The surface covered by this binder lay on a 3-methyladenine DNA glycosylase from Streptosporangiaceae, possibly a single domain of that DNA repair enzyme. It ran from the target's N-terminal segment, across a patch of methionine and aromatic side chains, to a loop and a helix bearing charged residues.

Target sequence: MAQPLKEMINAASVGVLADGVAAAWAPFPRDRFVSEAAAGLEGLELKDRVRHAARALDAALALPFPRAAEVLRDAAARTRLDMWSGWPATEYVGLRGLGHLDEAMATLAALTPYATGEFAVRPYLDRHRDDALKIMYGWAESDDEHVRRLASEGSRPRLPWGRGCAG

Starting minibinder, 69 residues: MIKEAKEDLKEEFGEDTIDVLSDEFILGFPDDLSEALEALAEFYKEKGIDVSYGDIFIIVSYFRKVLNQ

Predicted starting complex, target first:
């Protein structure tokens, strides 16, 4: 039987992230994070489960954002992230990184091959529009196709219908 | 298994978004993630259905997860 979509955020998927973070930063309270991220999911829809896991990650890291971002980038190199295990990390960047534009955007670029950064770049485009677009323009030259796609798709207005990449 | 996955996706994205996806199209997704994302993005563009890249990423990732079980 196929596992329901919202249940893709679960103890196993956050555990993959947790293993990477623990490998990158030994003090990380791996078991507490997984337990808290997987607790209380009843009644939460998919994206609220992701945000719940990101808040649990924030509480478990308990680090200033620049340090946490460094840990997350290192963790991505140490484990096999996919959309489900990586999404709480990109959500975390959106949650905590608004005061740290360059570090946050670098971290989203590092994570987007595994879990799209599109949701998490929105707050940066809202608050730091010109500076964020400048960084995303540079991503169009990236060797990684997911980074290039985030640059074009993540900066696009949601209207009009069809391809909106006139720029 | 595809049928159950589609039902869950409809709850999140709506039936108009998901019902247009034939089982053959889903089973035919390229193995490469980037190519699969592009295939679905182009499909929705041709149908005139506005689906964000983030939602396309979720849809592709979900089918890849479910079909690998």

All structures and binding effects described here were computed, not measured.

The binder's helix 5 lay across the middle of the site, with helix 1 near the target's N-terminus and helix 4 near target E145, H146 and R149. Each candidate was made from, and compared with, the best design so far, called the reference. Residues belong to the binder unless assigned to the target.

## Candidate 1: E4→M

The mutation E4→M was predicted to be harmless but brought no gain. In helix 1, E4 had hydrogen-bonded to the backbone of target A2, whereas methionine only grazed target M1. That bond appeared dispensable, and the starting design remained the reference.

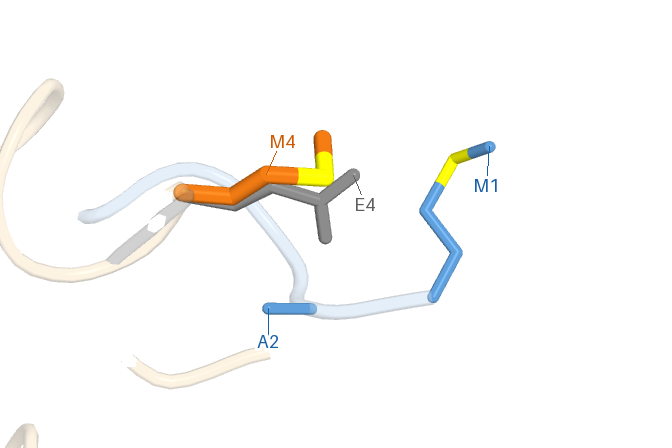
E4→M beside target M1 and A2, with the old side chain gray, the new one orange and target residues blue. Each close-up shows one of several predicted models, with close polar atoms joined by dashes; only those that persist from model to model count as bonds in the text.

## Candidate 2: E12→K, D50→Q, Y53→I

Together, E12→K, D50→Q and Y53→I scored far below the reference. Previously E12 had rested on target L5, D50 on target W161, and Y53 on target R149 and E153. The candidate could not be placed reliably on the target, so its contacts offered no explanation and no single mutation could be blamed.

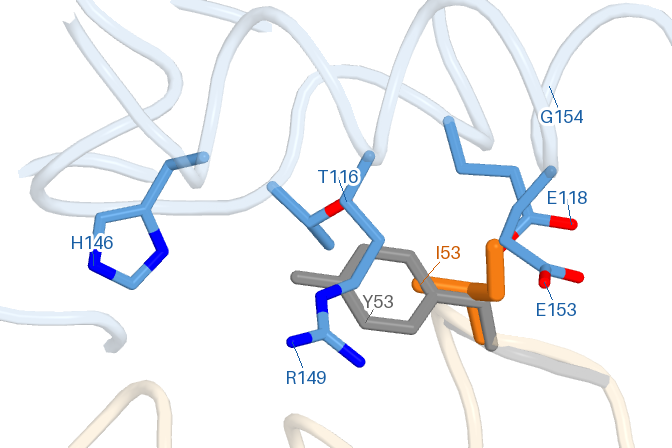
Y53→I, laid onto the earlier design's pose, near target E118, R149 and E153.

## Candidate 3: E12→Y

With E12→Y, the design was predicted to bind more tightly. The helix 1 glutamate had touched target L5 while sitting close to the like charge of target E45. Tyrosine kept the L5 contact, reached target L46 and hydrogen-bonded to E45. Removing repulsion while covering more hydrophobic surface probably explained the gain. This became the reference.

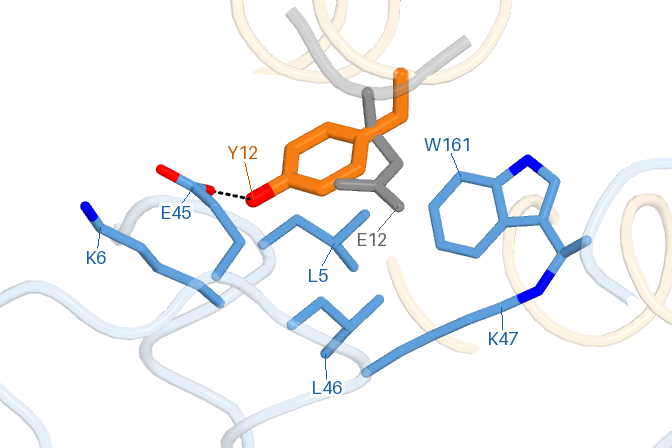
E12→Y among target L5, E45 and L46.

## Candidate 4: D8→N, F43→L, D55→N

The combination D8→N, F43→L and D55→N was superior by the score and became the reference. D8 had hydrogen-bonded to the backbone of target L5. Asparagine, whose amide can both donate and accept, bonded instead to the backbone of target A2 and Q3, still resting on target P4. Position 43 made no lasting target contact, and position 55 only brushed the surface. Removing negative charge may have helped, but the contributions could not be separated.

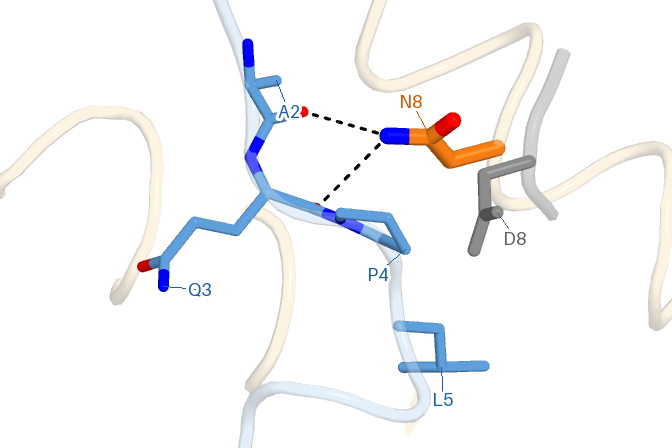
D8→N beside target A2, Q3, P4 and L5.

## Candidate 5: I58→M

I58→M scored level with the reference and was not kept. Both side chains reached from helix 5 to target W87 and F119, with methionine exchanging a contact with target L5 for one with target W84. This greasy patch seemed to accept either hydrophobic shape.

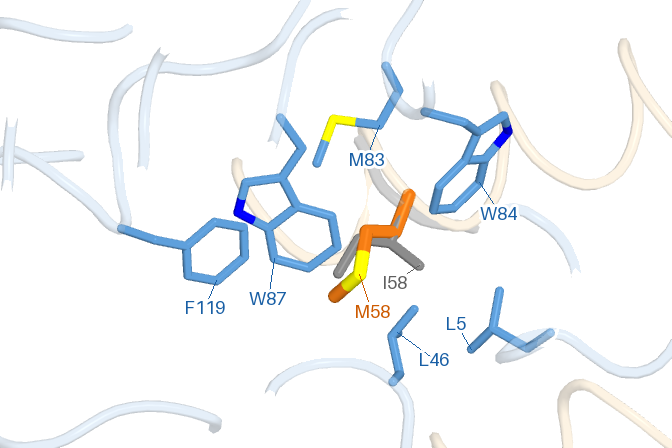
I58→M near target L5, W84, W87 and F119.

## Candidate 6: Y62→D

On its own, Y62→D was predicted to be very harmful. The tyrosine in helix 5 had nestled against target L5, M8 and W84 and hydrogen-bonded to the backbone of target Q3. Aspartate retained only L5, and M1 and E4 also lost contacts with the target's N-terminus. A short, charged group was probably a poor substitute for a ring in these nonpolar surroundings.

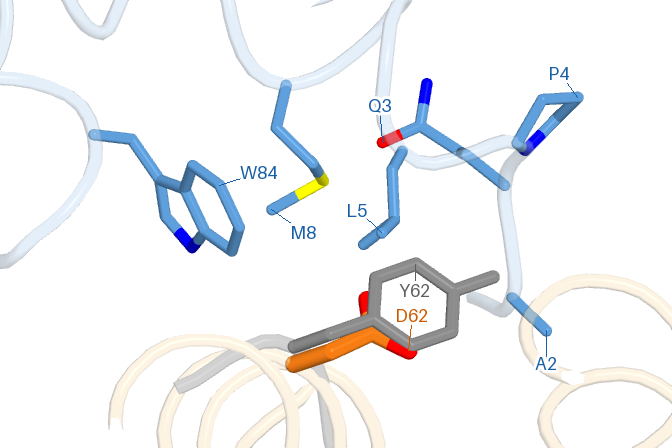
Y62→D near target Q3, L5, M8 and W84.

## Candidate 7: L9→Y, S34→E, L37→Q

A design carrying L9→Y, S34→E and L37→Q was predicted to bind much more weakly. Position 9 still touched target L5, and position 37 remained peripheral. In helix 4, however, serine's hydrogen bond to target E145 gave way to a glutamate facing that same acid, and L33 left target H146. Repulsion was a plausible cause, although S34→E was not tested alone.

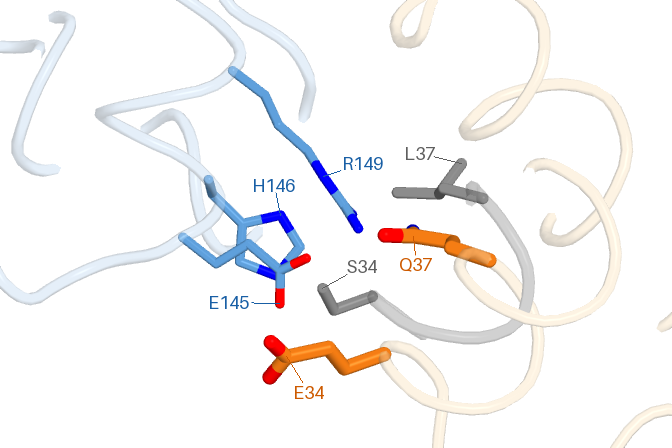
S34→E and L37→Q beside target E145, H146 and R149.

## Candidate 8: Y12→W, V51→Q, I58→R

Y12→W, V51→Q and I58→R together were far inferior by the score. Tryptophan extended beyond target L5 to target L46, W161 and C165, while glutamine barely reached the surface. Arginine lay against target M83, W87 and F119 and lost isoleucine's contact with L5. Placing a charge in that hydrophobic patch may have outweighed any added packing, but the mutations were not separated.

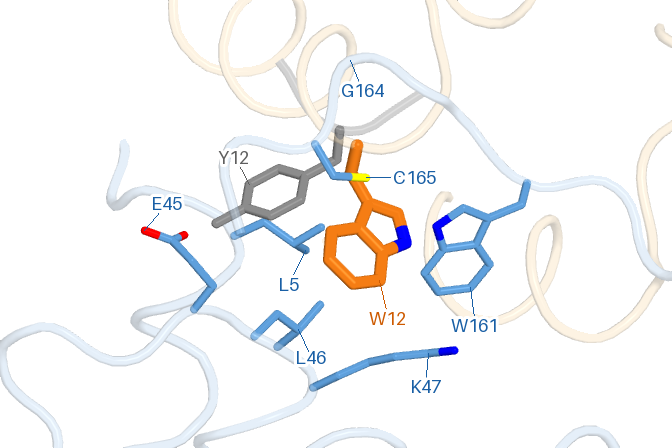
Y12→W near target L5, L46, W161 and C165.

## Candidate 9: V66→M

V66→M left the predicted binding essentially unchanged and was not adopted. Valine, late in helix 5, had touched target M8, and the longer methionine also reached target A2 and Q3. Extra contact with this end of the target evidently counted for little.

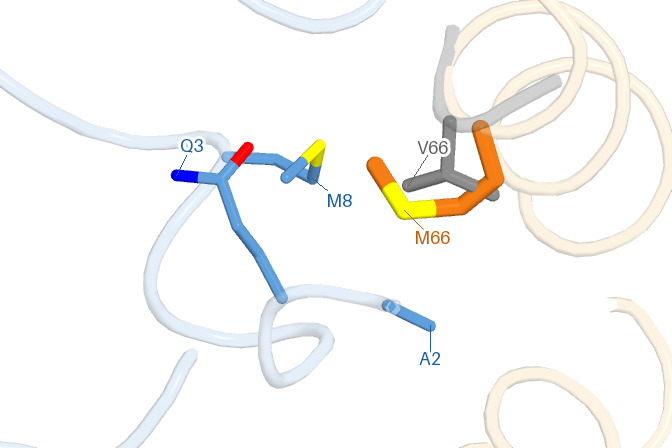
V66→M beside target A2, Q3 and M8.

## Candidate 10: M1→G, V51→L, F57→R

The set M1→G, V51→L and F57→R scored above the reference and replaced it. Glycine gave up most of methionine's contact with the target's N-terminus, and leucine just brushed target R156. Arginine preserved phenylalanine's packing on target M83, A115 and T116 and added hydrogen bonds to the backbone of target T112, P113 and Y114, a good chemical match for a guanidinium group. S52 also bonded to target E118, and the Y53 backbone to target E153. The credit belonged to the set as a whole.

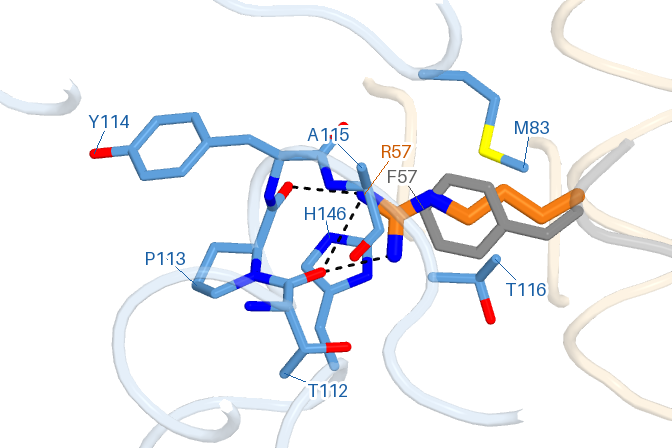
F57→R near target M83 and the stretch from T112 to T116.

## Candidate 11: G54→D

The single mutation G54→D was predicted to weaken binding greatly. Glycine, early in helix 5, had made a backbone hydrogen bond to target E118. Aspartate pressed against target T116, E118 and F119 and formed hydrogen bonds of its own, but brought its charge next to E118. Y53 and R57 lost some of their bonding. Crowding and repulsion probably both contributed.

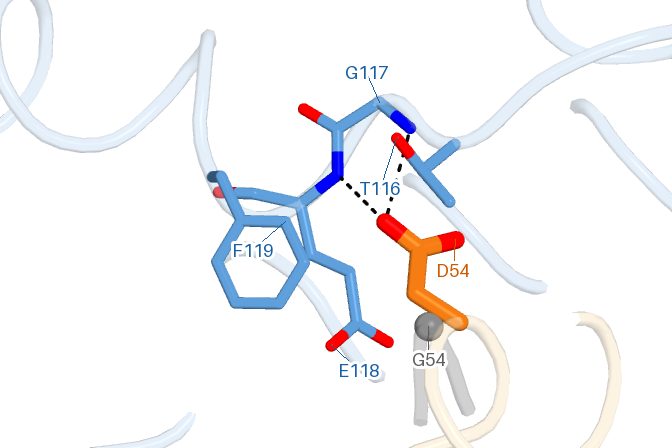
G54→D against target T116, G117, E118 and F119.

## Candidate 12: V66→L

V66→L was predicted to be harmless, without improving on the reference. Leucine kept valine's contact with target M8 but not with target A2, while K65 gained a salt bridge to target D82. As with methionine, the exact hydrophobic shape seemed unimportant, and valine stayed.

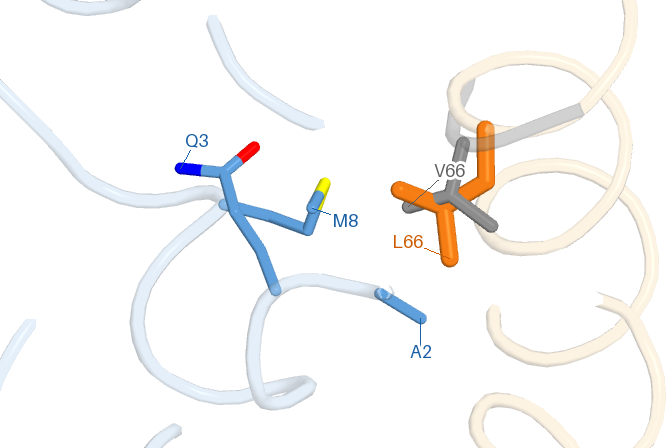
V66→L beside target A2, Q3 and M8.

## Candidate 13: E4→F, L37→Q, G54→N

Combining E4→F, L37→Q and G54→N gave a design that scored far below the reference. Phenylalanine touched target M1 and A2 without the old hydrogen bond, and position 37 still only grazed target H146. Asparagine pushed against target T116, E118 and F119, and S52 lost its bond to E118. This hinted that even a neutral side chain crowded position 54, though the other mutations could have contributed.

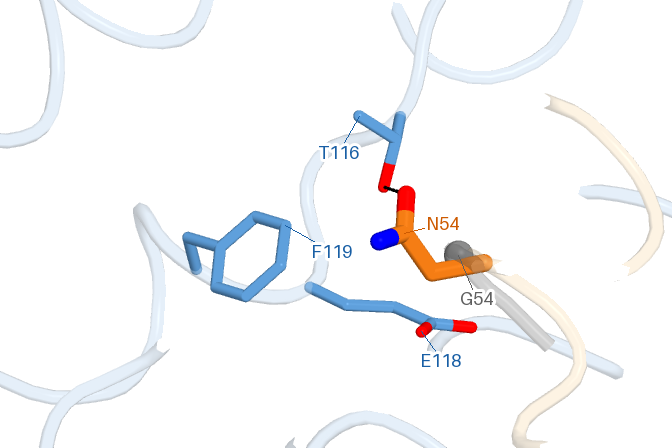
G54→N against target T116, E118 and F119.

## Candidate 14: Y53→H, R57→M, Y62→M

Y53→H, R57→M and Y62→M were jointly predicted to be very harmful. Histidine maintained the packing on target R149 and E153. M57 kept arginine's packing but none of its hydrogen bonds. M62 lost target W84 and the bond to target Q3, while K65 and V66 lost contacts nearby. The echo of Y62→D made position 62 a suspect, without isolating it.

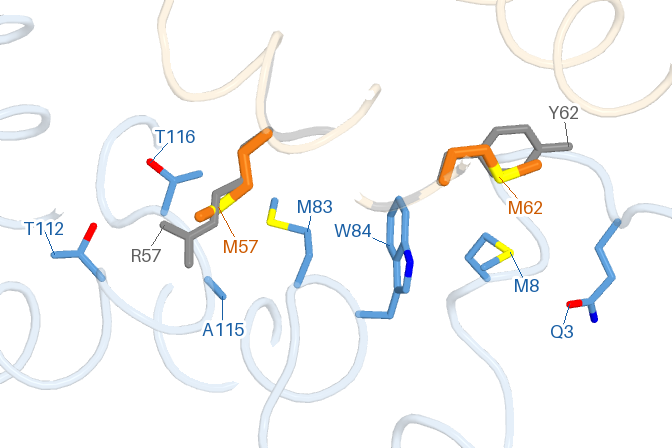
R57→M and Y62→M near target Q3, M8, M83, W84 and T116.

## Candidate 15: N8→M

N8→M was neither superior nor inferior by the score, so asparagine stayed. Methionine surrendered the hydrogen bonds to the backbone of target A2 and Q3 and lay against target Q3 and P4. Packing could apparently stand in for polar contacts here.

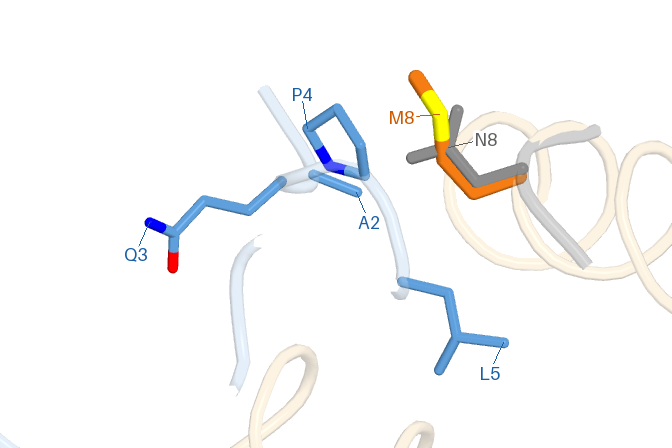
N8→M beside target A2, Q3 and P4.

## Candidate 16: N8→D, N55→D, R57→F

With N8→D, N55→D and R57→F, all returns to starting residues, the design was predicted to bind more weakly. D8 touched target P4 without asparagine's hydrogen bonds, and D55 remained marginal. F57 packed on target M83 and Y114 to T116 but could not bond as arginine had. The bonds from S52 and Y53 to target E118 and E153 also disappeared. Lost hydrogen bonding and added negative charge were both possible causes.

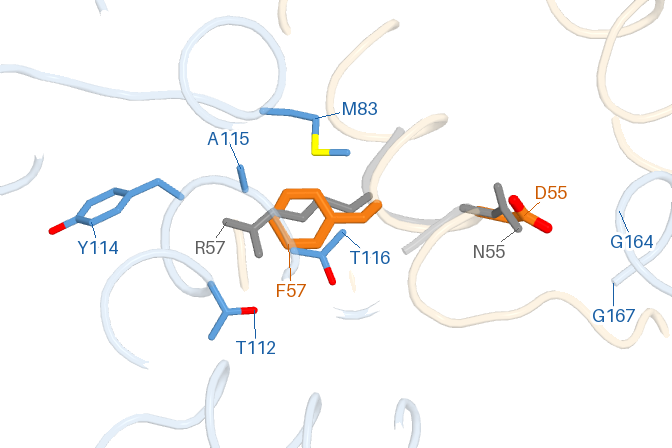
R57→F and N55→D near target M83, Y114, A115 and T116.

## Candidate 17: R57→D

R57→D scored about the same as the reference and was not carried forward. Aspartate touched only target M83, abandoning the packing and backbone bonds along target T112 to T116, while K65 gained a salt bridge to target D82. The contacts did not readily explain this tolerance, which cautioned against crediting arginine alone for candidate 10.

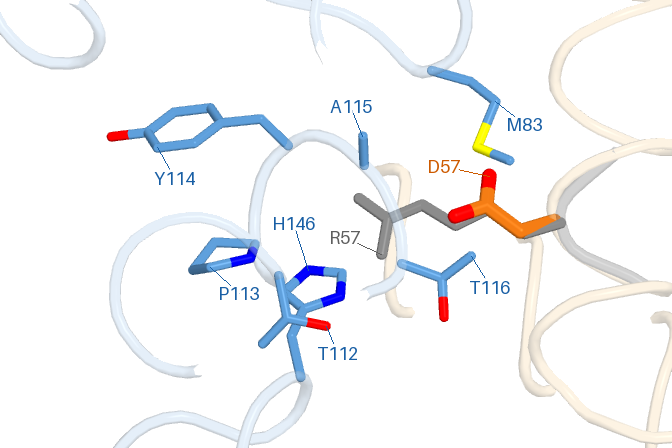
R57→D near target M83 and the stretch from T112 to T116.

## Candidate 18: S52→Y, G54→E, Y62→L

The trio S52→Y, G54→E and Y62→L proved far inferior by the score. The binder shifted on the target. Y52 exchanged serine's bond to target E118 for contacts around target R156 to L159, and E54 formed salt bridges with target R122 and R158. L62 lost target W84 and Q3, and helix 1 lost hydrogen bonds to the target's N-terminus. The new contacts apparently could not make up for disturbing positions 54 and 62, each already sensitive alone.

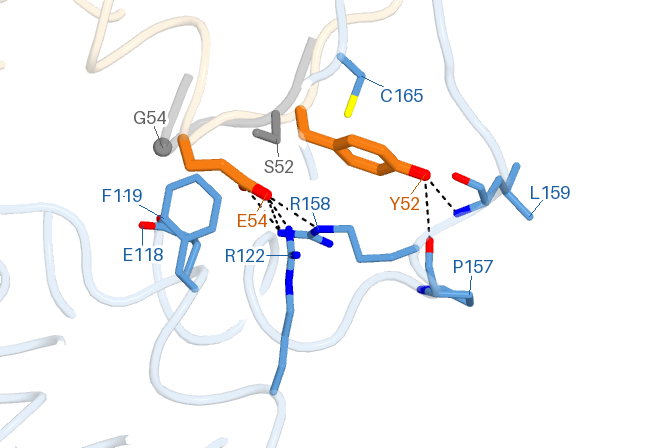
S52→Y and G54→E near target E118, F119, R122 and R158.

## Candidate 19: L33→M, L37→R, D50→A

L33→M, L37→R and D50→A together were predicted to be harmful. Arginine turned a marginal position into one that bonded to target H146 and formed a salt bridge with target E145. However, M33 lost leucine's packing on H146, and alanine removed the salt bridge from D50 to target R156. Those losses may have exceeded the gain, although none was tested separately.

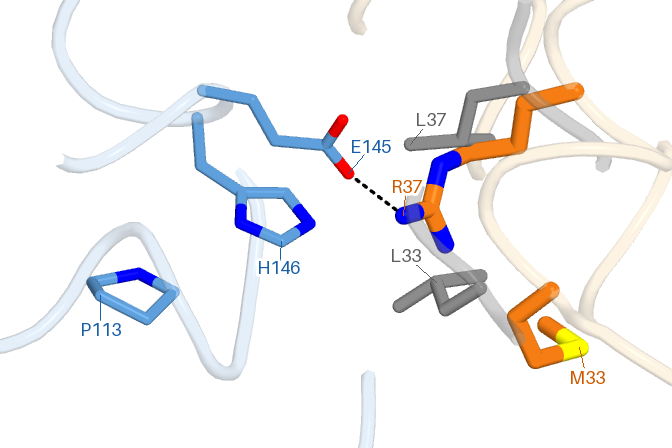
L37→R and L33→M near target P113, E145 and H146.

## What the target wanted

The best design overall was candidate 10, carrying M1→G, D8→N, E12→Y, F43→L, V51→L, D55→N and F57→R. It scored far above the starting design, and its interface was modelled with confidence.

Final sequence: GIKEAKENLKEYFGEDTIDVLSDEFILGFPDDLSEALEALAELYKEKGIDLSYGNIRIIVSYFRKVLNQ

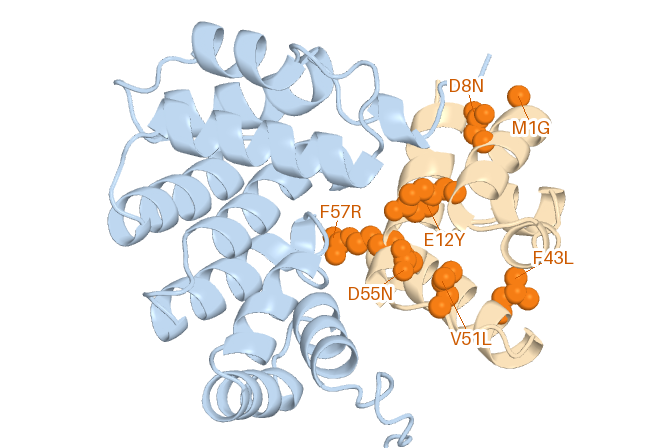
The whole final complex, with the target pale blue, the binder pale orange and side chains that differ from the start as orange spheres.

The predictions favored an interface centered on helix 5. They supported glycine at 54, close against target E118, and isoleucine or methionine at 58, over target W87 and F119. At 62 they favored tyrosine, whose ring covered target L5, M8 and W84 while it hydrogen-bonded to the Q3 backbone. In helix 1, tyrosine at 12, over target L5 and L46, gave the only gain traceable to a single mutation.

Around this core, the best model kept L33 on target H146, S34 bonded to target E145, Y53 on target R149 and E153, and salt bridges from E38 and D50 to target R149 and R156. None of these was tested alone. Positions 4, 8, 57 and 66 each tolerated a substitution, even though some visible contacts were lost.

The predictions argued most clearly against aspartate at 54 or 62, and every other replacement at those positions also appeared in a design that scored far lower. More tentatively, they discouraged acids facing target E45 or E145 and a charged side chain at 58, in the target's hydrophobic patch.